Antibody Fv variants against a Bartonella BL00235/CARNS1 N-terminal domain-containing protein

Target sequence, possibly a single domain of the protein: MKKLALVCQRNAKLPFIFEAAKAANIELVMIYDIAENAPIQLPAAVTSTWQLPVFDHPDLALDVFAAGVKERNIGGVMTLCEEAIIWTALAAKKNQYSQY

Starting Fv: VH: QVQLVQSGAEVKKPGASVKVSCKASGYTFSLDAIHWVRQAPGQGLEWMGRIALFLDYTKYAPRLQDRVTMTRDTSTSTVYMELSSLRSEDTAVYYCARSNFSSDKSLDVWGQGTTVTVSS VL: DVVMTQSPLSLPVTLGQPASISCKSSQSLVSGRGNNLLNWFQQRPGQSPRRLIYKASNRASGVPDRFSGSGSGTDFTLKISRVEAEDVGVYYCMQYYSNLWTFGQGTRLEIK

Predicted complex (target, then binder):
């Protein structure tokens, strides 16, 4: 089953997304920016984390994300962080993921 | 505490290939990529490309992409740069330098350089 | 490709006097976090390059405080407040904003 990448760890609605992912039996990969600290505690739905330079090096981050999605079994990418919307849309397009 | 140690000088004929190694030591998980930069005699620095150490990812300068190949051996923390179809214009000192995805570590540590001489 | 243009290309300076090197990029180097993704390097004769400045204005560890970087967007400056004999060498700017990193042509600093 493919995992869903969730970009940006700072959003007040993340607990809701974690609960929804658990209820739907969806595994999450948390992508966090290089300027952020590693997440300390995450719910079981988040099975791994991935640090990418989404904001300082967006084009590099797109390349590295695309190179790593097969190994990490990622089949989709989304964000709840307004500042990451454009990058996340480009990442979805580059990897031919569905967007809403 | 990161050190990069490169292989020794090479003398090659036109049309041959050269393979230069760069071994990283004193460092583990924060070393994301090794870059290669060359410098012809009396000339400036030319970025050749980079290879990630823990991901199947390379990026080559478009001018060199048909002739350059970068590979890695993660068990020895060593990367290799191979340049094929050598010409006299490829005579240069070849440097490796590290980055991670942080701006703080963008080519902050360099190898000692490897002189490659291509002579007919 | 992002083109980096340095001036002057040759810079003779009297010992103890200031020096200033300009670097201009063909496009803005400002990231999504507001960082200017430009480094300065020093290469002394016969040595590997050494990073002096990262993110346009941050001095690398062990670099003397007589070196400073400034600028934003497309226009950047490296200053040496008092040139010493050990500062002889070539200085390069480099952009690392794009996927294809590029250097300026270099500025050769010499003592008159």
């Amino acid at each position: 089953m493919k995992k869903l990448a969730l970009v940006c760890q700072r959003n007040a609605k993340l607990p809701f997304i974690f609960e929804a992912a658990k209820a739907a039996n969806i595994e999450l990969v948390m992508i966090y920016d290089i300027a952020e600290n590693a997440p300390i505690q995450l719910p079981a739905a988040v099975t791994s984390t991935w640090q990418l330079p989404v904001f300082d090096h967006p084009d590099l981050a797109l390349d590295v994300f695309a190179a790593g999605v097969k190994e990490r079994n990622i089949g989709g990418v989304m964000t709840l962080c307004e500042e990451a919307i454009i990058w996340t849309a480009l990442a979805a397009k580059k990897n031919q993921y569905s967007q809403y | 505490q990161v050190q990069l140690v490169q292989s020794g000088a090479e003398v090659k004929k036109p049309g041959a290939s050269v393979k230069v190694s760069c071994k990283a030591s004193g460092y583990t998980f924060s070393l994301d990529a090794i870059h290669w930069v060359r410098q012809a005699p009396g000339q400036g620095l030319e970025w050749m490309g980079r290879i990630a150490l823990f991901l199947d990812y390379t990026k080559y300068a478009p001018r060199l992409q048909d002739r350059v190949t970068m590979t890695r051996d993660t068990s020895t923390s060593t990367v290799y740069m191979e340049l094929s179809s050598l010409r006299s214009e490829d005579t240069a000192v070849y440097y490796c330098a590290r980055s991670n995805f942080s701006s703080d570590k963008s080519l902050d540590v360099w190898g000692q350089g490897t002189t490659v001489t291509v002579s007919s | 490709d992002v083109v980096m243009t340095q001036s002057p290309l040759s810079l003779p300076v009297t010992l103890g006097q200031p020096a200033s090197i300009s670097c201009k990029s063909s496009q803005s180097l400002v990231s999504g976090r507001g960082n200017n993704l430009l480094n300065w390097f020093q290469q002394r004769p016969g040595q590997s390059p050494r990073r002096l400045i990262y993110k346009a204005s941050n001095r690398a560890s062990g670099v003397p405080d007589r070196f400073s970087g400034s600028g934003s967007g497309t226009d950047f400056t490296l200053k040496i407040s008092r040139v010493e004999a050990e500062d002889v060498g070539v200085y390069y700017c480099m952009q690392y904003y794009s996927n294809l990193w590029t250097f300026g042509q270099g500025t050769r600093l010499e003592i008159k």

The site on this Bartonella protein comprised a loop carrying F55, D56 and H57 and the following helix, where acidic D59 and D63 lay beside nonpolar L60, V64 and A67. Initially the heavy chain (HC) mainly covered the helix, while the light chain (LC) held the loop and reached D33, D59 and D63.

Binder residues carry HC or LC and are numbered sequentially along each chain; residues without a prefix belong to the target. All structures and outcomes here were computed, and no affinity was measured. Each design was made from, and compared with, the best one so far, called the parent.

Design 1. LC R33→V with LC Y96→Q weakened predicted binding. In the parent, LC R33 in CDR-L1 formed a salt bridge with target D33 and lay against F55 and D56, while LC Y96 in CDR-L3 met H57 through packing and a backbone hydrogen bond. The variant could not be placed reliably, and the two effects could not be separated.

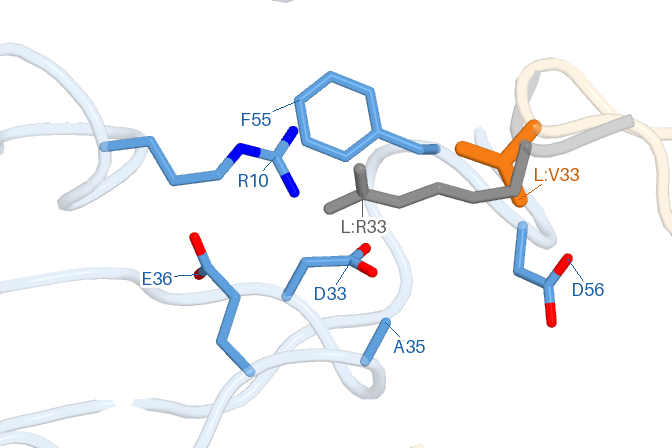
LC R33→V near target D33, F55 and D56, with the old side chain gray, the new one orange and target residues blue. In every panel, a dashed line is a polar contact in that particular model; some don't hold up in repeat predictions, and the text doesn't count them.

Design 2. LC R33→S was disfavored by the calculation. No dependable model emerged, but serine is short and neutral, so losing the arginine's reach and its charge pairing with target D33 was a likely cause.

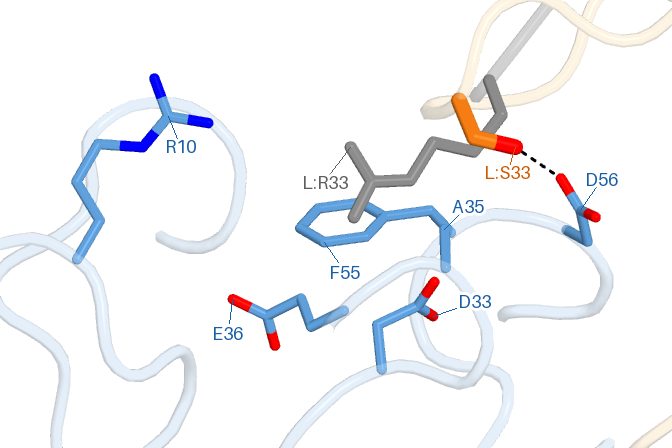
LC R33→S near target D33, F55 and D56.

Design 3. With HC L55→S, computed binding went down. This CDR-H2 leucine had rested on V64 and A67 of the helix. The new pose was uncertain, though a small polar side chain would probably cover that nonpolar patch less well.

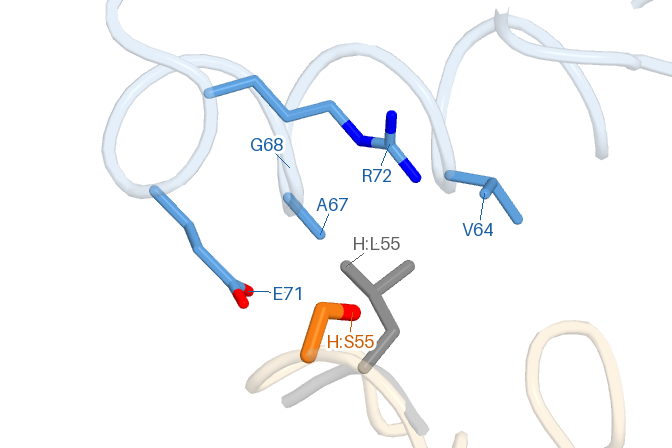
HC L55→S beside target V64 and A67.

Design 4. HC L55→D gave a far poorer predicted binder, again without a trustworthy pose. Aspartate presumably gave up the leucine's packing and also put a charge against V64 and A67, near acidic E71. That could explain why it fared worse than serine.

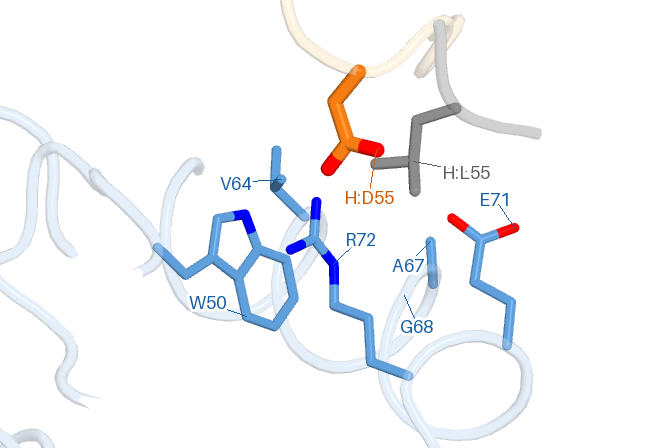
HC L55→D beside target V64, A67 and E71.

Design 5. Predicted binding was weaker with HC R50→Y and HC L55→V, both in CDR-H2. HC R50 had only grazed L60. Valine is nonpolar but shorter than leucine and may have reached V64 and A67 less well, although without a reliable structure or separate tests neither substitution could be blamed.

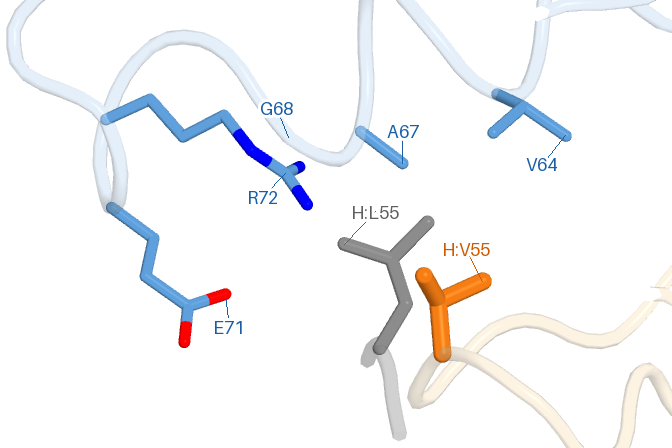
HC L55→V facing target V64 and A67.

Design 6. LC R33→N lowered computed binding, and its contacts could not be assigned. Asparagine can form hydrogen bonds but no salt bridge. Together with the serine result, this suggested that polarity alone could not replace arginine opposite target D33.

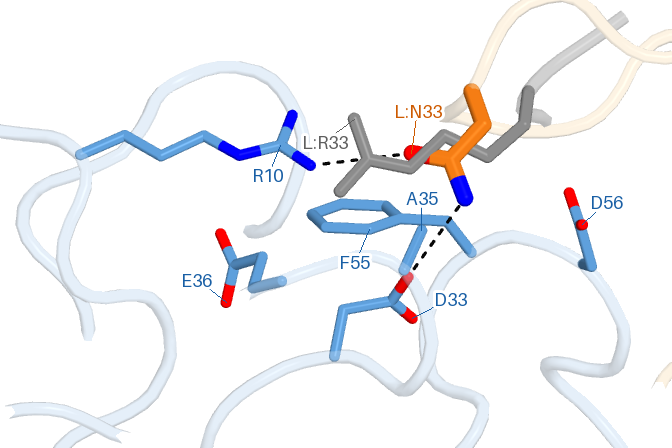
LC R33→N near target D33, F55 and D56.

Design 7. HC L31→N with HC F101→L strengthened predicted binding, and both were carried forward. In CDR-H1, HC N31 brushed Q51, where the leucine had made no lasting contact. In CDR-H3, HC L101 kept the phenylalanine's packing on L60 and V64 but not on P53. LC N35 also gained packing against D56. Leucine may have fitted the helix better than a rigid ring, but neither substitution was tested alone.

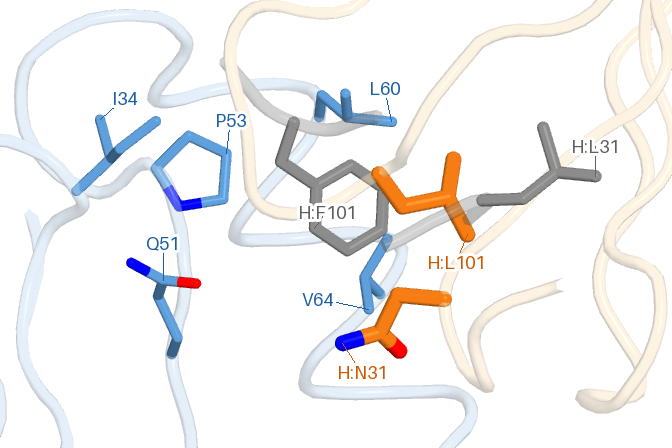
HC F101→L and HC L31→N with target Q51, P53, L60 and V64.

Design 8. LC Y96→K made a poorer predicted binder. Lysine retained both the backbone hydrogen bond and the packing with H57, so the contacts did not explain the decline. The cost of partly burying a charge was one possibility.

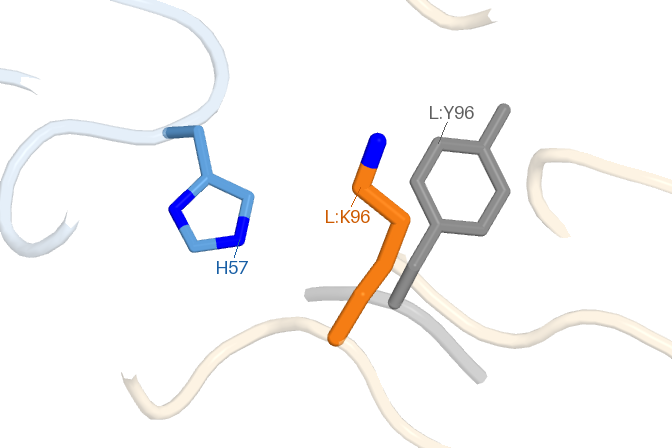
LC Y96→K beside target H57.

Design 9. HC S103→D, HC K105→L and LC Y96→N were together favored by the calculation and entered the parent. LC N96 preserved the tyrosine's contacts with H57, so these needed no aromatic ring. In CDR-H3, HC D103 gained a marginal contact with Q51, while HC position 105 touched nothing consistently before or after. Such small differences left the source of the gain unclear.

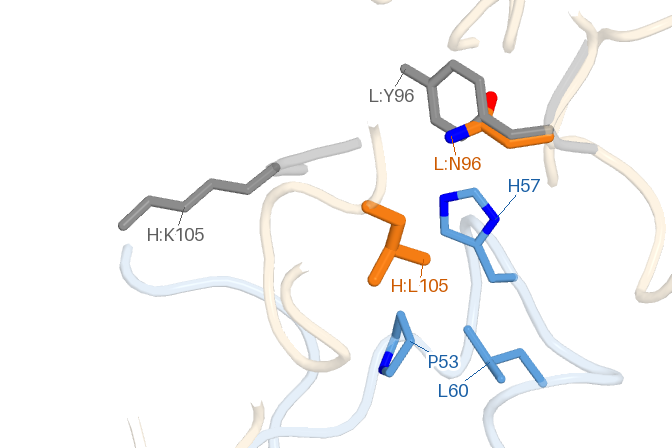
LC Y96→N and HC K105→L with target P53, H57 and L60.

Design 10. After LC S31→H, computed binding went down. Histidine packed against D56 and P58 but lacked the serine's hydrogen bond to D56. The backbone hydrogen bond between LC G32 and F55 also disappeared, and HC D104 came close to the similarly charged D56. The larger ring probably disturbed the close fit of CDR-L1.

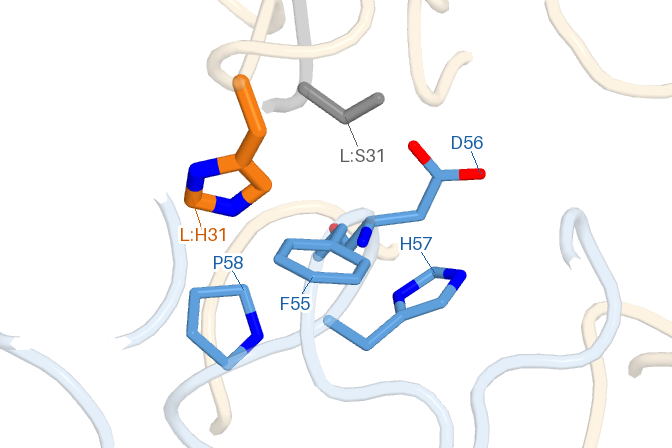
LC S31→H with target F55, D56 and P58.

Design 11. LC N99→V left predicted binding much weaker. This CDR-L3 asparagine had lain against D59 and hydrogen-bonded to D63. Valine touched D59, L60 and D63, but its side chain could donate no hydrogen bond, and HC S102 also lost its bond to the Q51 backbone. Covering acidic groups without offering a polar partner was probably costly.

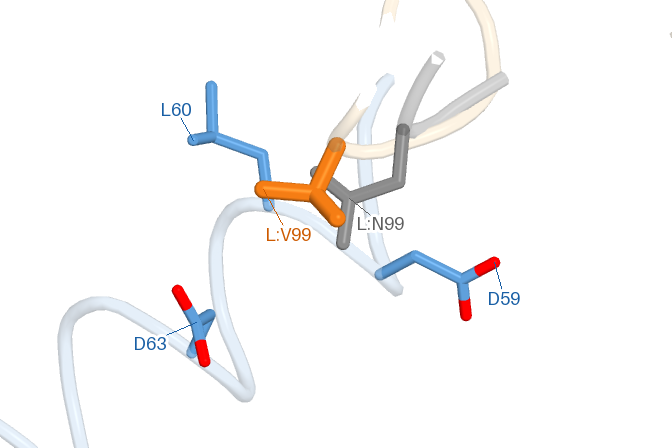
LC N99→V facing target D59, L60 and D63.

Design 12. The combination of LC R33→G, LC L37→I and LC K55→V was disfavored by the calculation. It removed the salt bridges from LC R33 to target D33 and from LC K55, in CDR-L2, to D56. Glycine also gave up most of the arginine's packing, while LC I37 met D56 instead of H57. New contacts elsewhere, including a hydrogen bond from HC Y57 to D63, apparently did not compensate.

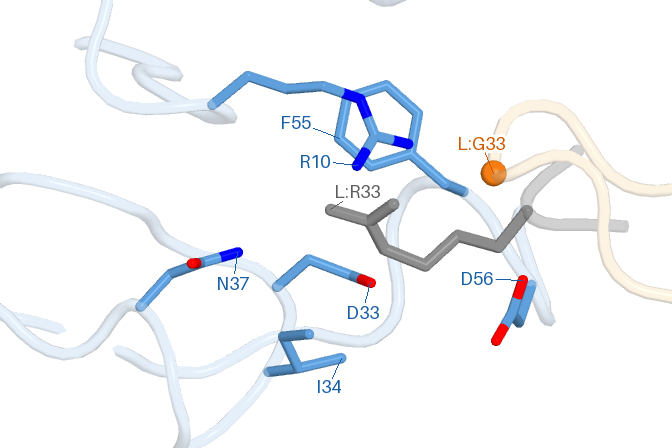
LC R33→G near target D33, I34, F55 and D56.

Design 13. With HC A33→L, computed binding went up, and this design became the parent. The CDR-H1 alanine had made no stable contact, whereas leucine reached L60. HC Y57 added packing on V64, and HC S102 exchanged a hydrogen bond to the backbone of Q51 for one to its side chain. The gain belonged to this single substitution, most plausibly through fuller burial of L60.

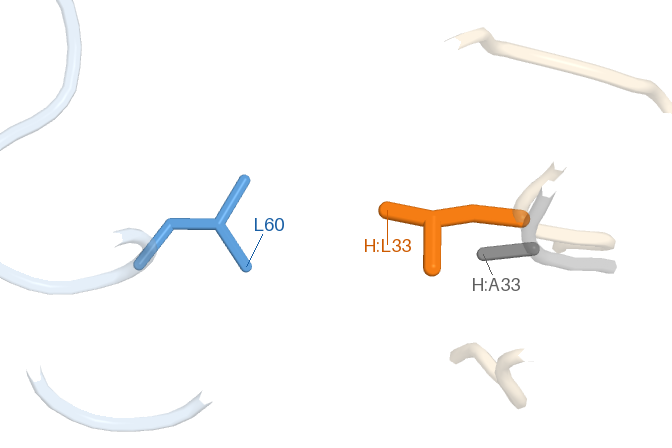
HC A33→L beside target L60.

Design 14. HC L55→K, HC K59→I and LC R33→Y produced a far poorer predicted binder. HC K55 kept contact with A67 but lost V64. HC K59, originally salt-bridged to D63, had only skimmed it in this parent, and isoleucine lost even that. LC Y33 lay against A35 and F55 without a salt bridge to target D33. Losses on both chains probably added up.

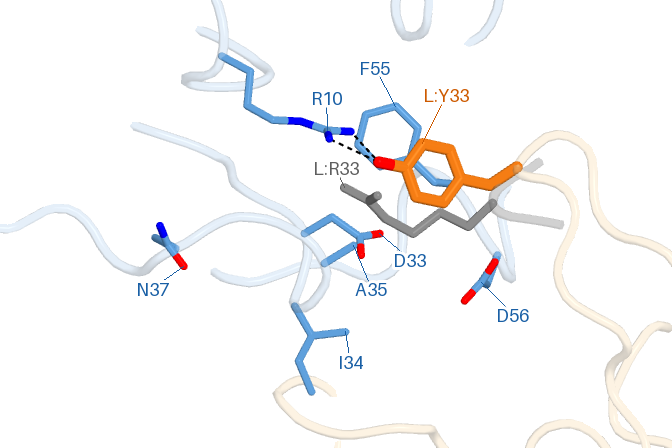
LC R33→Y near target D33, A35 and F55.

Design 15. With HC R50→K, HC Y57→S and HC L101→I, computed binding fell sharply. All three original residues had packed against L60, and the latter two against V64. Afterward, HC K50 only grazed L60, HC S57 only grazed D63, and HC I101 retained just P53. HC F54 picked up V64, but LC N99 lost its hydrogen bond to D63. Uncovering the helix was the likely collective cause.

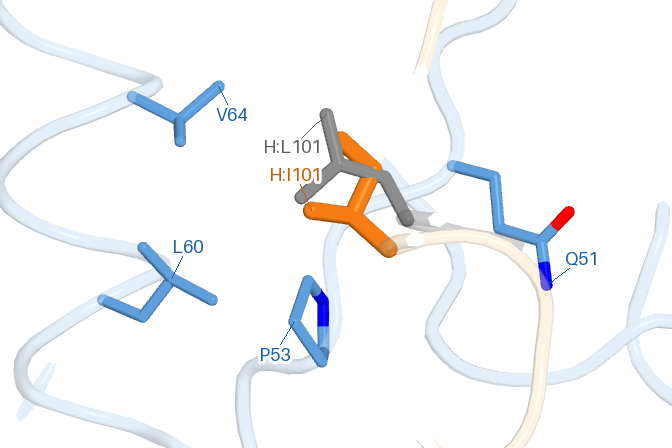
HC L101→I with target P53, L60 and V64.

Design 16. HC D104→W left predicted binding about the same, and the parent was retained. Both side chains scarcely reached H57, suggesting a peripheral position in CDR-H3. Around D56, LC R33 gained packing, LC N35 lost packing and LC K55 lost its salt bridge, with no clear net effect.

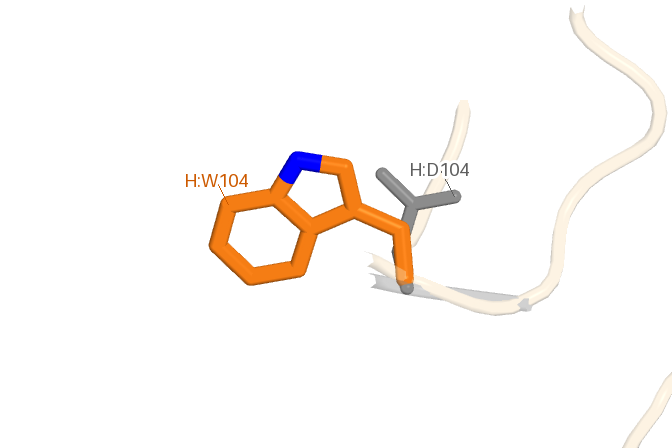
HC D104→W, with no target residue close enough to be drawn.

Design 17. HC K59→V, HC L105→W and LC R33→K were strongly disfavored by the calculation. HC V59 lost a faint contact with D63. HC L105 by then lay against P53, H57 and L60, and tryptophan lost P53. LC K33 stayed on F55 and near the positively charged R10, but lost both I34 and the salt bridge to target D33. Conserving the charge thus did not conserve the contacts, although each substitution's share of the decline was unknown.

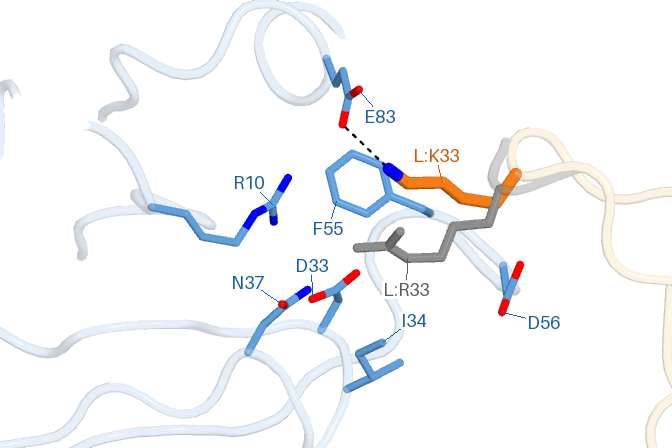
LC R33→K near target R10, D33, I34 and F55.

Design 13 was the best overall: VH: QVQLVQSGAEVKKPGASVKVSCKASGYTFSNDLIHWVRQAPGQGLEWMGRIALFLDYTKYAPRLQDRVTMTRDTSTSTVYMELSSLRSEDTAVYYCARSNLSDDLSLDVWGQGTTVTVSS VL: DVVMTQSPLSLPVTLGQPASISCKSSQSLVSGRGNNLLNWFQQRPGQSPRRLIYKASNRASGVPDRFSGSGSGTDFTLKISRVEAEDVGVYYCMQNYSNLWTFGQGTRLEIK

It carried HC L31→N, HC A33→L, HC F101→L, HC S103→D, HC K105→L and LC Y96→N. It was a far better predicted binder than the starting Fv, with moderate confidence in its modelled interface.

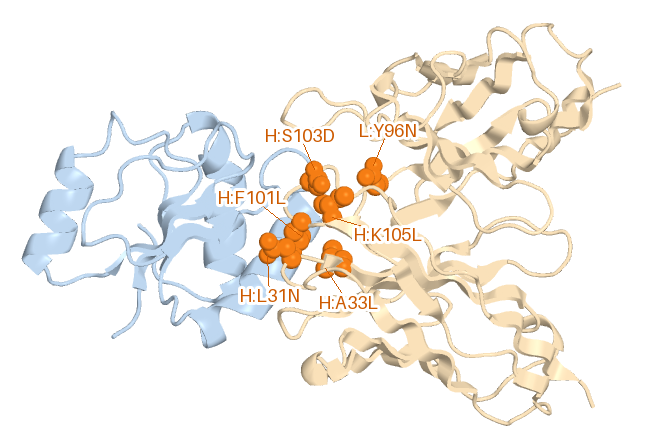
The final complex, with the target pale blue, the binder pale orange and side chains that differ from the start as orange spheres.

On the helix, the predictions favored nonpolar cover for L60, V64 and A67, supplied by leucines at HC positions 33, 55, 101 and 105 together with HC Y57 and HC R50. Around that patch they favored well-placed polar partners: LC N99 for D63, small LC S31 and LC N35 for D56, HC S102 for Q51, and the long, charged LC R33 for target D33. Backbone hydrogen bonds joined LC G32 to F55 and LC N96 to H57. The clearest things to avoid, each disfavored as a single substitution, were a small polar or acidic residue at HC 55, a short neutral one at LC 33, histidine at LC 31, lysine at LC 96 and valine at LC 99.